# Fitting a minibinder to an SRPBCC family protein

How does a small, soluble protein cover a greasy surface edged with positive charge? Our target, an SRPBCC family protein from Chloroflexota, presents a helical stretch rich in leucine and phenylalanine, with arginines nearby. We begin with a 66-residue minibinder that meets it through two helices.

Target: MPEIIVSQTINRPVFDVFPMFTQVEKLEQWQPDLQAAHQTDDRLRVGVMVTYVRNTRALGWQLDLNADIVDYVPNRLIGYKGIIGRFPTSGRIEFESSGSSTTVTEIINVRMGFLFGLFSPLVKRALTRRTQNALNNLKMMME

Starting binder: SDEEAAYRQAIMNAGAEVLREFFGYDGPISIVYVDGDVIVTIDTDDEEVRSAAREIAERNKNEFNQ

Computed backbone of the complex, before any changes:
């Protein structure tokens, strides 16, 4: 089961960074390929469900994330459990404030099963690259 | 045997799905096992996708030849 861990330090206070992950309109500004997003409540908390619809890099192919928020601590932690495409997934986003800077760490686990498990290292590298690129985009946009 | 051929086909199908689900490739995919080799044929200039296809071929080949 691949586990992806990526982080980025953004030279903005956590009050500026955390909303970029919790507000749909802001997610659309920095997440590549995000076409639409929906939350069952505009205030994220445990029990809120989210759906993110993404065009893949190949000509509009869509990859849906459907997730429940299972941990939520404002300005510190977002935890979710859901499905990316057909694959059960869990993840967490941790925010560490250091004065005027914020370090964001994303941890993602994807359950692939036996047949797909042969390709776990390839999937891990692909997801790591995409998640890191997204965080790098956010850093560049906010700085 | 028929069981081995079915297993190989399932693994090759999973490889194709990895290209679609994690690399977003929407074009034609052919994966065949011939004479101990696995050949993945795709139609793209995207080097990330082409590199993934080569790795899928190698992983299939290693699995089928052991």
């Amino acid at each position: 089961m691949p586990e992806i861990i990526v982080s980025q330090t953004i030279n903005r206070p956590v009050f500026d960074v955390f909303p970029m992950f919790t507000q749909v309109e802001k997610l659309e500004q920095w997440q590549p390929d995000l076409q639409a997003a929906h939350q069952t409540d505009d205030r994220l908390r445990v029990g809120v469900m989210v759906t993110y619809v993404r065009n893949t890099r190949a000509l509009g192919w869509q990859l849906d994330l459907n997730a429940d928020i299972v941990d939520y601590v404002p300005n510190r932690l977002i935890g979710y459990k859901g499905i990316i495409g057909r694959f059960p997934t869990s993840g967490r986003i941790e925010f560490e404030s250091s004065g005027s800077s914020t370090t964001v760490t994303e941890i993602i686990n994807v359950r692939m099963g036996f047949l797909f498990g042969l390709f776990s290292p390839l999937v891990k590298r692909a997801l790591t690259r995409r998640t890191q690129n997204a965080l790098n985009n956010l850093k560049m946009m906010m700085e | 045997s028929d069981e081995e051929a079915a297993y190989r086909q399932a693994i090759m199908n999973a490889g194709a799905e990895v290209l679609r689900e994690f690399f977003g490739y929407d074009g034609p995919i052919s994966i065949v096992y011939v004479d101990g080799d696995v050949i993945v044929t795709i139609d793209t200039d995207d080097e990330e996708v082409r590199s993934a296809a080569r790795e899928i071929a190698e992983r299939n080949k290693n699995e089928f030849n052991q």

All structures and outcomes here are computed predictions, untested by experiment. Each trial mutates the template, meaning the best binder so far, and only improvements are carried forward.

## 1. Phe23→Asp, Asn60→Lys

On binder helix 1, Phe23 rests against target Leu122 and Ala126; on helix 2, Asn60 grazes target Leu118 and Phe119. Is this pair a gain, a loss or neutral for binding?

Prediction: A large loss.

No reliable bound arrangement emerges. Burying a carboxylate in place of a ring is probably costly, though the lysine may contribute.

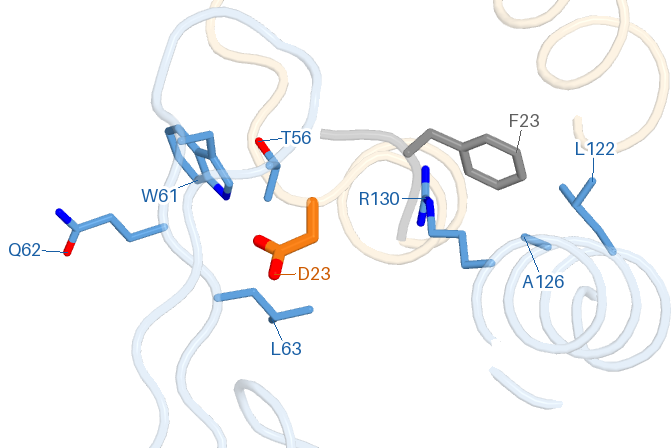
Phe23→Asp overlaid on the template's pose, with the old side chain gray, the new orange, and target residues, including Leu122 and Ala126, blue. The close-ups each come from a single predicted structure, whose polar contacts are dashed; the description keeps to bonds found in a majority of the models.

## 2. Ile11→Val, Asn60→Thr

Ile11, on helix 1, touches target Leu115, while Asn60 is peripheral. Do these mutations damage the interface?

Prediction: No, binding likely benefits, and both enter the template.

Val11 meets target Leu118 instead, and Thr60 grazes target Phe119. The helices may settle more comfortably, but neither mutation can be credited alone.

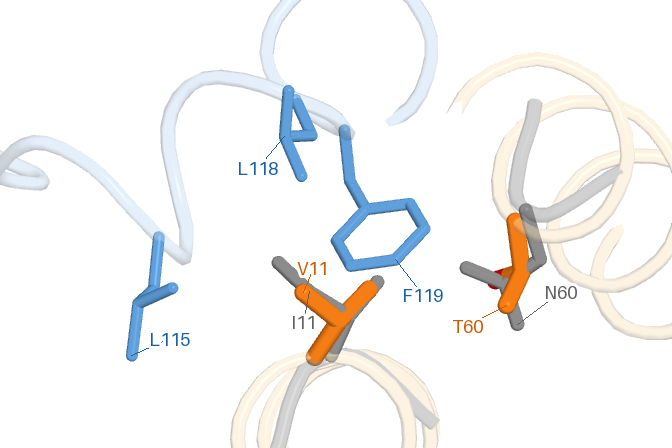
Ile11→Val and Asn60→Thr beside target Leu115, Leu118 and Phe119.

## 3. Val18→Ile, Glu21→Ala

On helix 1, Val18 nestles among target Phe116, Phe119 and Val123, and Glu21 skims target Leu63 and Gly85. What happens to affinity?

Prediction: It stays about level.

Ile18 keeps the same partners and Ala21 reaches target Phe87, so added contact need not bring a gain.

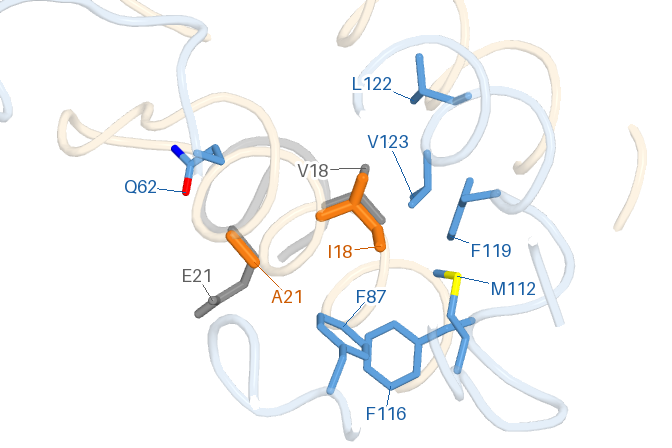
Val18→Ile and Glu21→Ala near target Phe87, Phe116, Phe119 and Val123.

## 4. Asp26→Asn, Val49→Ala

Loop residue Asp26 brushes target Trp61; Val49, on helix 2, has no lasting target partner. Does the association weaken or strengthen?

Prediction: Neither, appreciably.

Asn26 lies against target Leu59 and Trp61, while Ala49 remains uninvolved. Both positions seem peripheral.

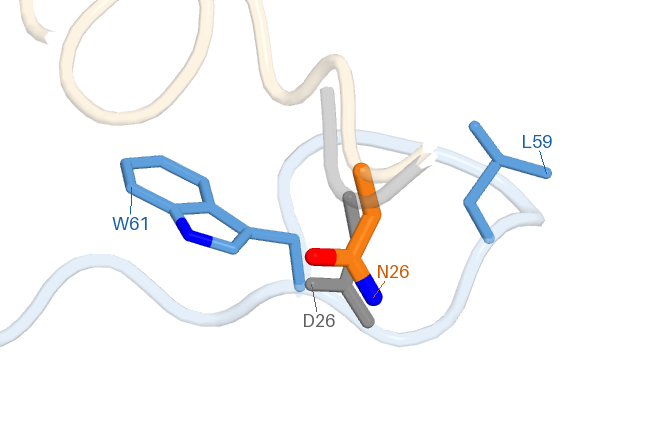
Asp26→Asn beside target Leu59 and Trp61.

## 5. Ala14→Tyr, Glu21→Asn, Ala52→Tyr, Glu55→Gln

On helix 1, Ala14 faces target Leu115 and Phe116, and Glu21 makes only glancing contact. On helix 2, Ala52 and Glu55 touch target Leu122, with Glu55 salt-bridged to target Arg125. How does predicted affinity change?

Prediction: It falls sharply.

The binder cannot be placed with confidence. Tyrosines may overcrowd spaces that fit alanine, and glutamine cannot preserve a salt bridge.

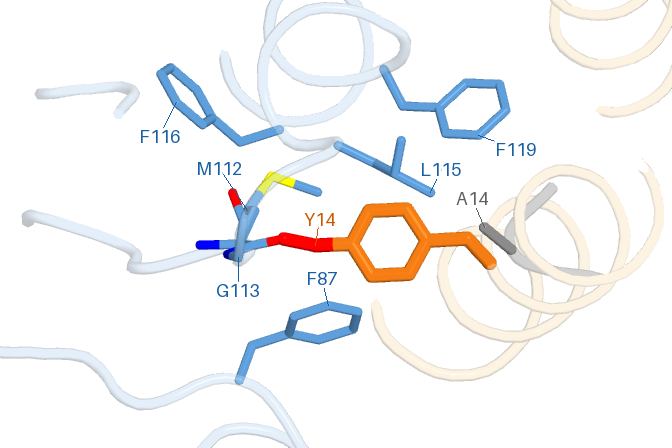
Ala14→Tyr among target Leu115, Phe116 and Phe119.

## 6. Asp26→Met, Ile56→Glu

Asp26 grazes target Trp61, while Ile56, on helix 2, presses against target Phe119 and Leu122. Gain, loss or neutral?

Prediction: A large loss.

No convincing complex forms. Placing charge against two hydrophobic side chains is the likelier cause, though it is not tested alone.

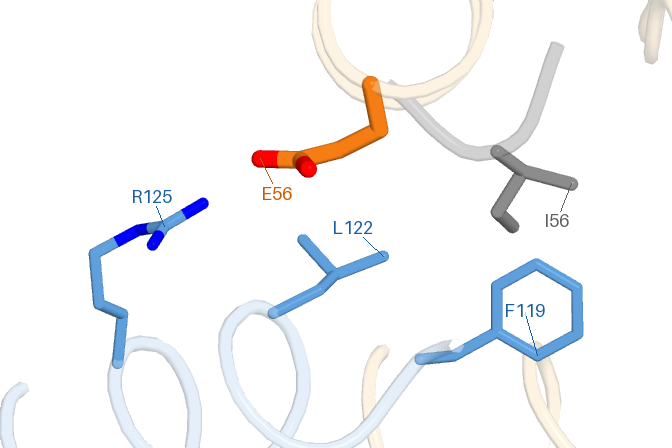
Ile56→Glu overlaid on the template's pose near target Phe119, Leu122 and Arg125.

## 7. Glu17→Gln, Phe22→His

On helix 1, Glu17 pairs with target Arg86 and touches Phe116, while binder Phe22 contacts target Phe87, Val123 and Leu127. Would you expect damage to the interface?

Prediction: Yes, binding likely suffers.

Gln17 touches target Trp61 and Phe116 without the salt bridge, and His22 retains only Val123. Either loss could matter.

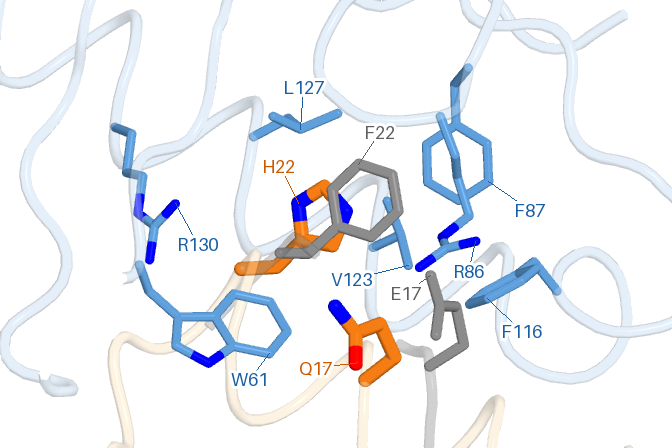
Phe22→His and Glu17→Gln near target Arg86, Phe87, Val123 and Leu127.

## 8. Glu21→Thr, Phe23→Tyr

Glu21 scarcely reaches target Leu63 and Gly85; Phe23 covers target Leu122 and Ala126. What does this pair do to affinity?

Prediction: It raises it, and both mutations join the template.

Thr21 contacts target Phe87. Tyr23 keeps the ring's partners and hydrogen-bonds to the Leu122 backbone, while binder Val11 and Ala14 gain target Phe119. Helix 1 may be better seated overall.

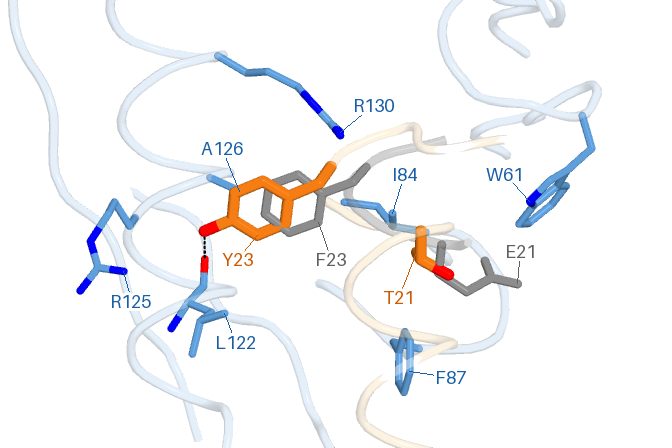
Phe23→Tyr and Glu21→Thr beside target Phe87, Leu122 and Ala126.

## 9. Ala10→Gly, Phe22→Leu, Tyr25→Lys, Ala52→Glu

Ala10, on helix 1, touches target Leu115, and Phe22 sits among target Phe87, Met112, Val123 and Leu127. Loop residue Tyr25 lacks a steady target partner; Ala52 skims target Leu122. Is the association weaker or stronger?

Prediction: Much weaker.

With no dependable pose, we can only suggest causes: glycine may loosen the helix, and leucine may underfill the ring's space.

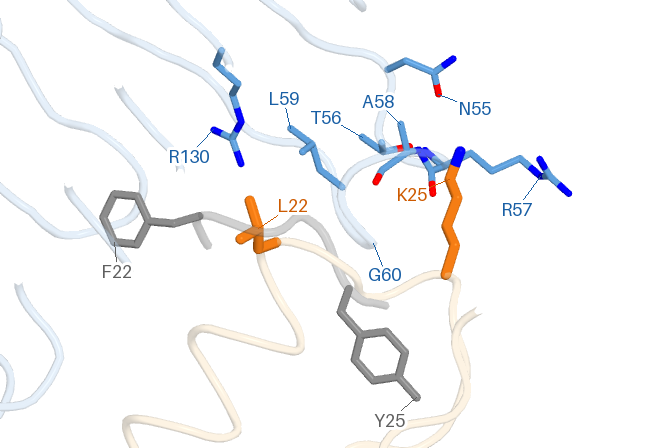
Phe22→Leu and Tyr25→Lys overlaid on the template's pose near target Arg57, Leu59 and Arg130.

## 10. Asp26→Thr, Arg59→Ser

Asp26 skirts the target around Arg57. Binder Arg59, on helix 2, contacts target Leu118, Phe119 and Pro121 and hydrogen-bonds to the Leu118 backbone. Where does predicted affinity go?

Prediction: It holds about steady.

Thr26 meets target Leu59, while binder Ser59 hardly reaches the target. The arginine's contacts appear dispensable, unless threonine compensates.

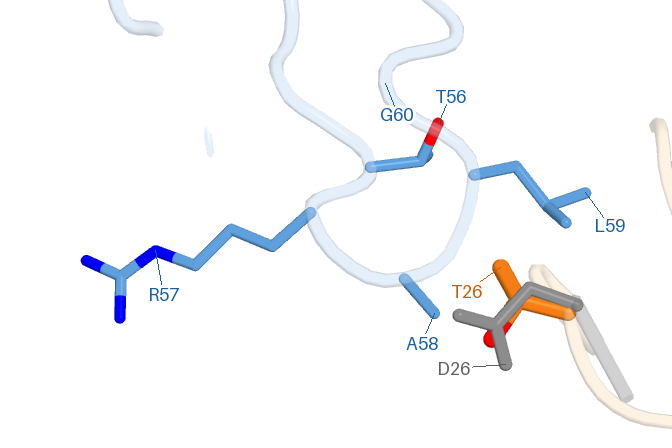
Asp26→Thr beside target Arg57, Leu59 and Gly60.

## 11. Tyr7→Glu, Ala14→Pro, Glu17→Tyr, Phe22→Met

Along helix 1, Tyr7 and Ala14 share target Leu115, Glu17 pairs with target Arg86, and Phe22 occupies its hydrophobic cluster. Would you label this a gain, a loss or neutral?

Prediction: A large loss.

The binder shifts, and Glu7 merely brushes Arg86. Pro14, Tyr17 and Met22 retain most earlier partners, but the salt bridge disappears, as does the backbone hydrogen bond between binder position 22 and target Arg130. Proline may also distort the helix.

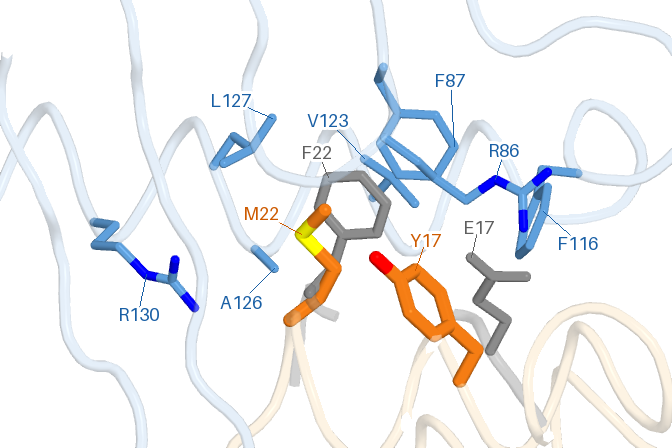
Phe22→Met and Glu17→Tyr near target Arg86, Phe87, Leu127 and Arg130.

## 12. Phe22→Lys, Glu48→Leu, Glu55→Asp, Ile56→Val

Phe22 and Ile56 cover hydrophobic surface, while helix 2 residues Glu48 and Glu55 pair with target Arg129 and Arg125, respectively. Is the interface harmed?

Prediction: Yes, binding likely suffers badly.

No trustworthy pose is found. Lysine among nonpolar side chains is a plausible cause, compounded by removing the charge at position 48.

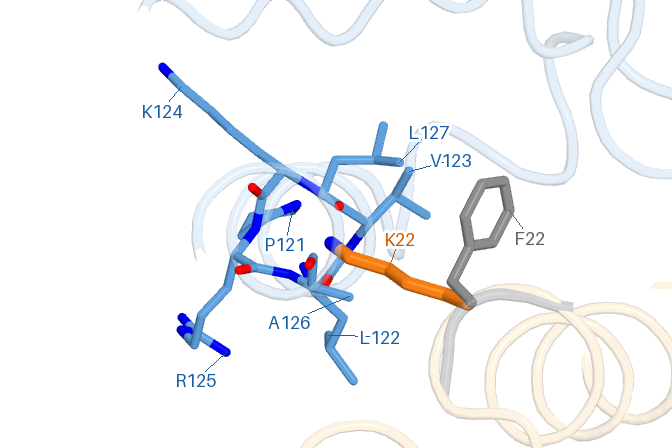
Phe22→Lys overlaid on the template's pose near target Val123, Ala126 and Leu127.

## 13. Ala14→Met, Glu17→Asp, Glu55→Lys, Arg59→Phe

Ala14 faces target Leu115, Phe116 and Phe119, the glutamates pair with target Arg86 and Arg125, and Arg59 bonds to the backbone of target Leu118. What is the effect on affinity?

Prediction: It is reduced.

Met14 loses Leu115, Asp17 keeps only its salt bridge, and Phe59 makes hydrophobic contacts without the hydrogen bond. Lys55 puts positive charge beside Arg125, probably adding repulsion to poorer packing.

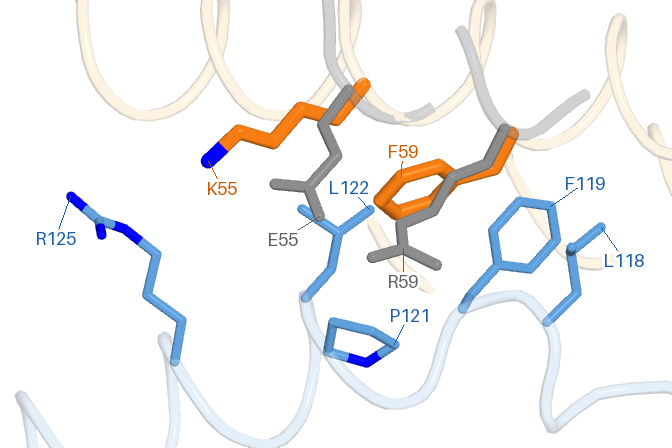
Arg59→Phe and Glu55→Lys beside target Leu118, Leu122 and Arg125.

## 14. Tyr23→Phe, Ile56→Val

Tyr23 hydrogen-bonds to the backbone of target Leu122, and Ile56 touches target Phe119 and Leu122. Does trimming both weaken or strengthen the association?

Prediction: It does neither, to any clear degree.

Phe23 loses the bond but still covers target Leu122 and Ala126; Val56 retains Phe119. The ring apparently matters more than its hydroxyl.

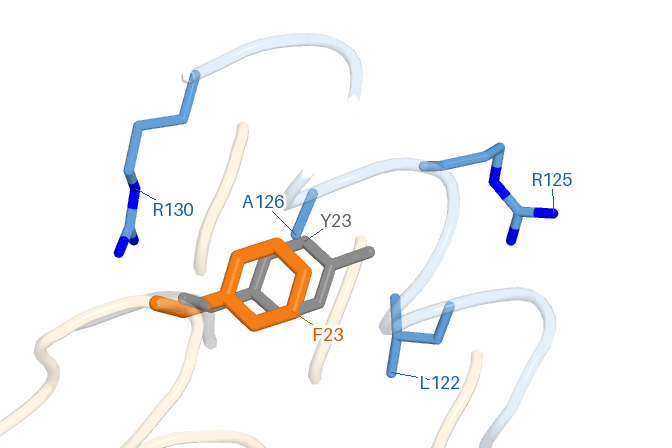
Tyr23→Phe beside target Leu122 and Ala126.

## 15. Glu3→Ala, Val18→Ile, Ile56→Val, Arg59→Ile

Glu3, early in helix 1, has no lasting target contact. Val18, Ile56 and Arg59 all touch target Phe119. How would you describe the change in predicted affinity?

Prediction: It rises, and all four mutations enter the template.

Ile18 adds target Leu122 as Val56 releases it, Ile59 covers target Leu118 and Phe119, and Ala3 stays uninvolved. Ile18 and Val56 each appear in earlier neutral pairs, so the gain may reflect joint repacking, with no single mutation shown to be responsible.

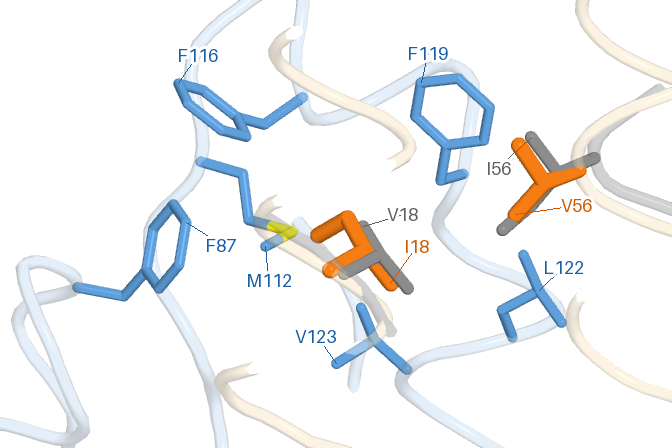
Val18→Ile and Ile56→Val around target Phe116, Phe119, Leu122 and Val123.

## 16. Arg20→Tyr, Glu63→Ile

Arg20, on helix 1, grazes target Trp61; Glu63, on helix 2, leans on target Leu118. Is this a gain, a loss or neutral?

Prediction: A large loss.

The bound arrangement becomes uncertain. The modest contacts at these positions do not explain so large an effect.

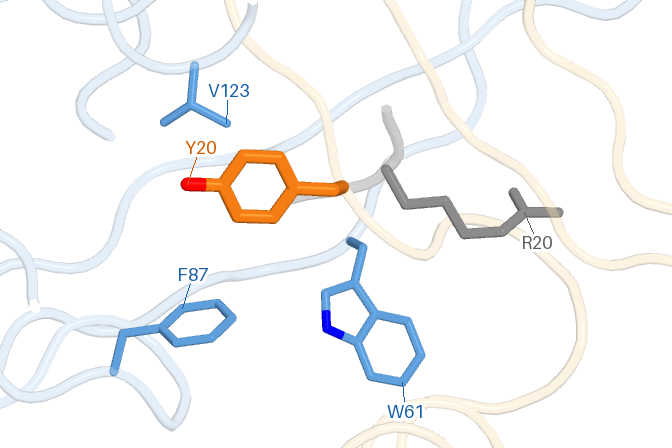
Arg20→Tyr near target Trp61, Phe87 and Val123.

## 17. Ala14→Val, Glu63→Gly

Ala14 fits against target Leu115, Phe116 and Phe119, and Glu63 against target Leu118. Does this pair hurt the interface?

Prediction: Yes, binding likely declines.

Val14 keeps its partners, but binder Ala10 and Val11 lose Leu115, and Gly63 hardly reaches Leu118. Valine may wedge helix 1 outward, or glycine may fray helix 2.

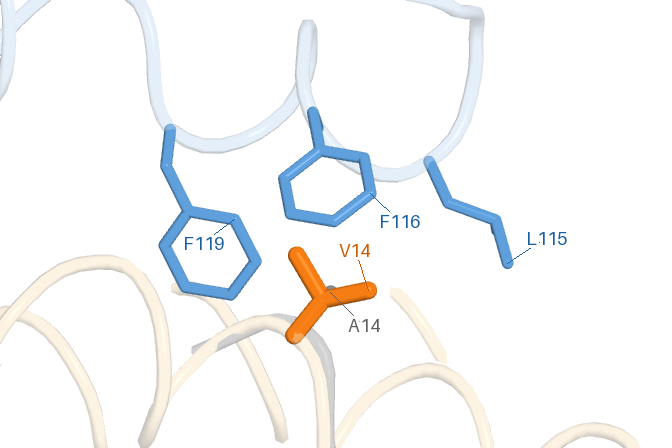
Ala14→Val against target Leu115, Phe116 and Phe119.

## What this target wants

The best design comes from trial 15 and is predicted to be far better than the start. It carries Glu3→Ala, Ile11→Val, Val18→Ile, Glu21→Thr, Phe23→Tyr, Ile56→Val, Arg59→Ile and Asn60→Thr.

Final binder: SDAEAAYRQAVMNAGAEILRTFYGYDGPISIVYVDGDVIVTIDTDDEEVRSAAREVAEITKNEFNQ

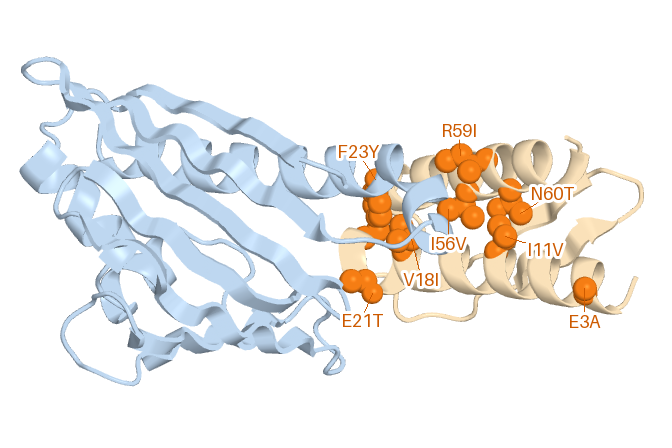
The final complex, with the target pale blue, the binder pale orange and side chains that differ from the start as orange spheres.

The predictions favor a closely fitted hydrophobic centre. Branched aliphatic side chains at binder positions 11, 18, 56 and 59 surround target Phe119, alongside a small alanine at binder position 14. Binder Phe22 fills the cluster around target Phe87, Val123 and Leu127, with binder Thr21 beside it. Either tyrosine or phenylalanine at position 23 covers target Leu122 and Ala126.

At the rim, they favor keeping binder Glu17, Glu48 and Glu55 opposite target Arg86, Arg129 and Arg125, respectively. Binder position 26 tolerates small polar replacements.

They disfavor charge at binder positions 22, 23 and 56, any tested replacement of Phe22 or Ala14, and lysine at 55, and they suggest caution at Arg20 and Glu63. Because every trial combines mutations, each of these preferences remains an inference.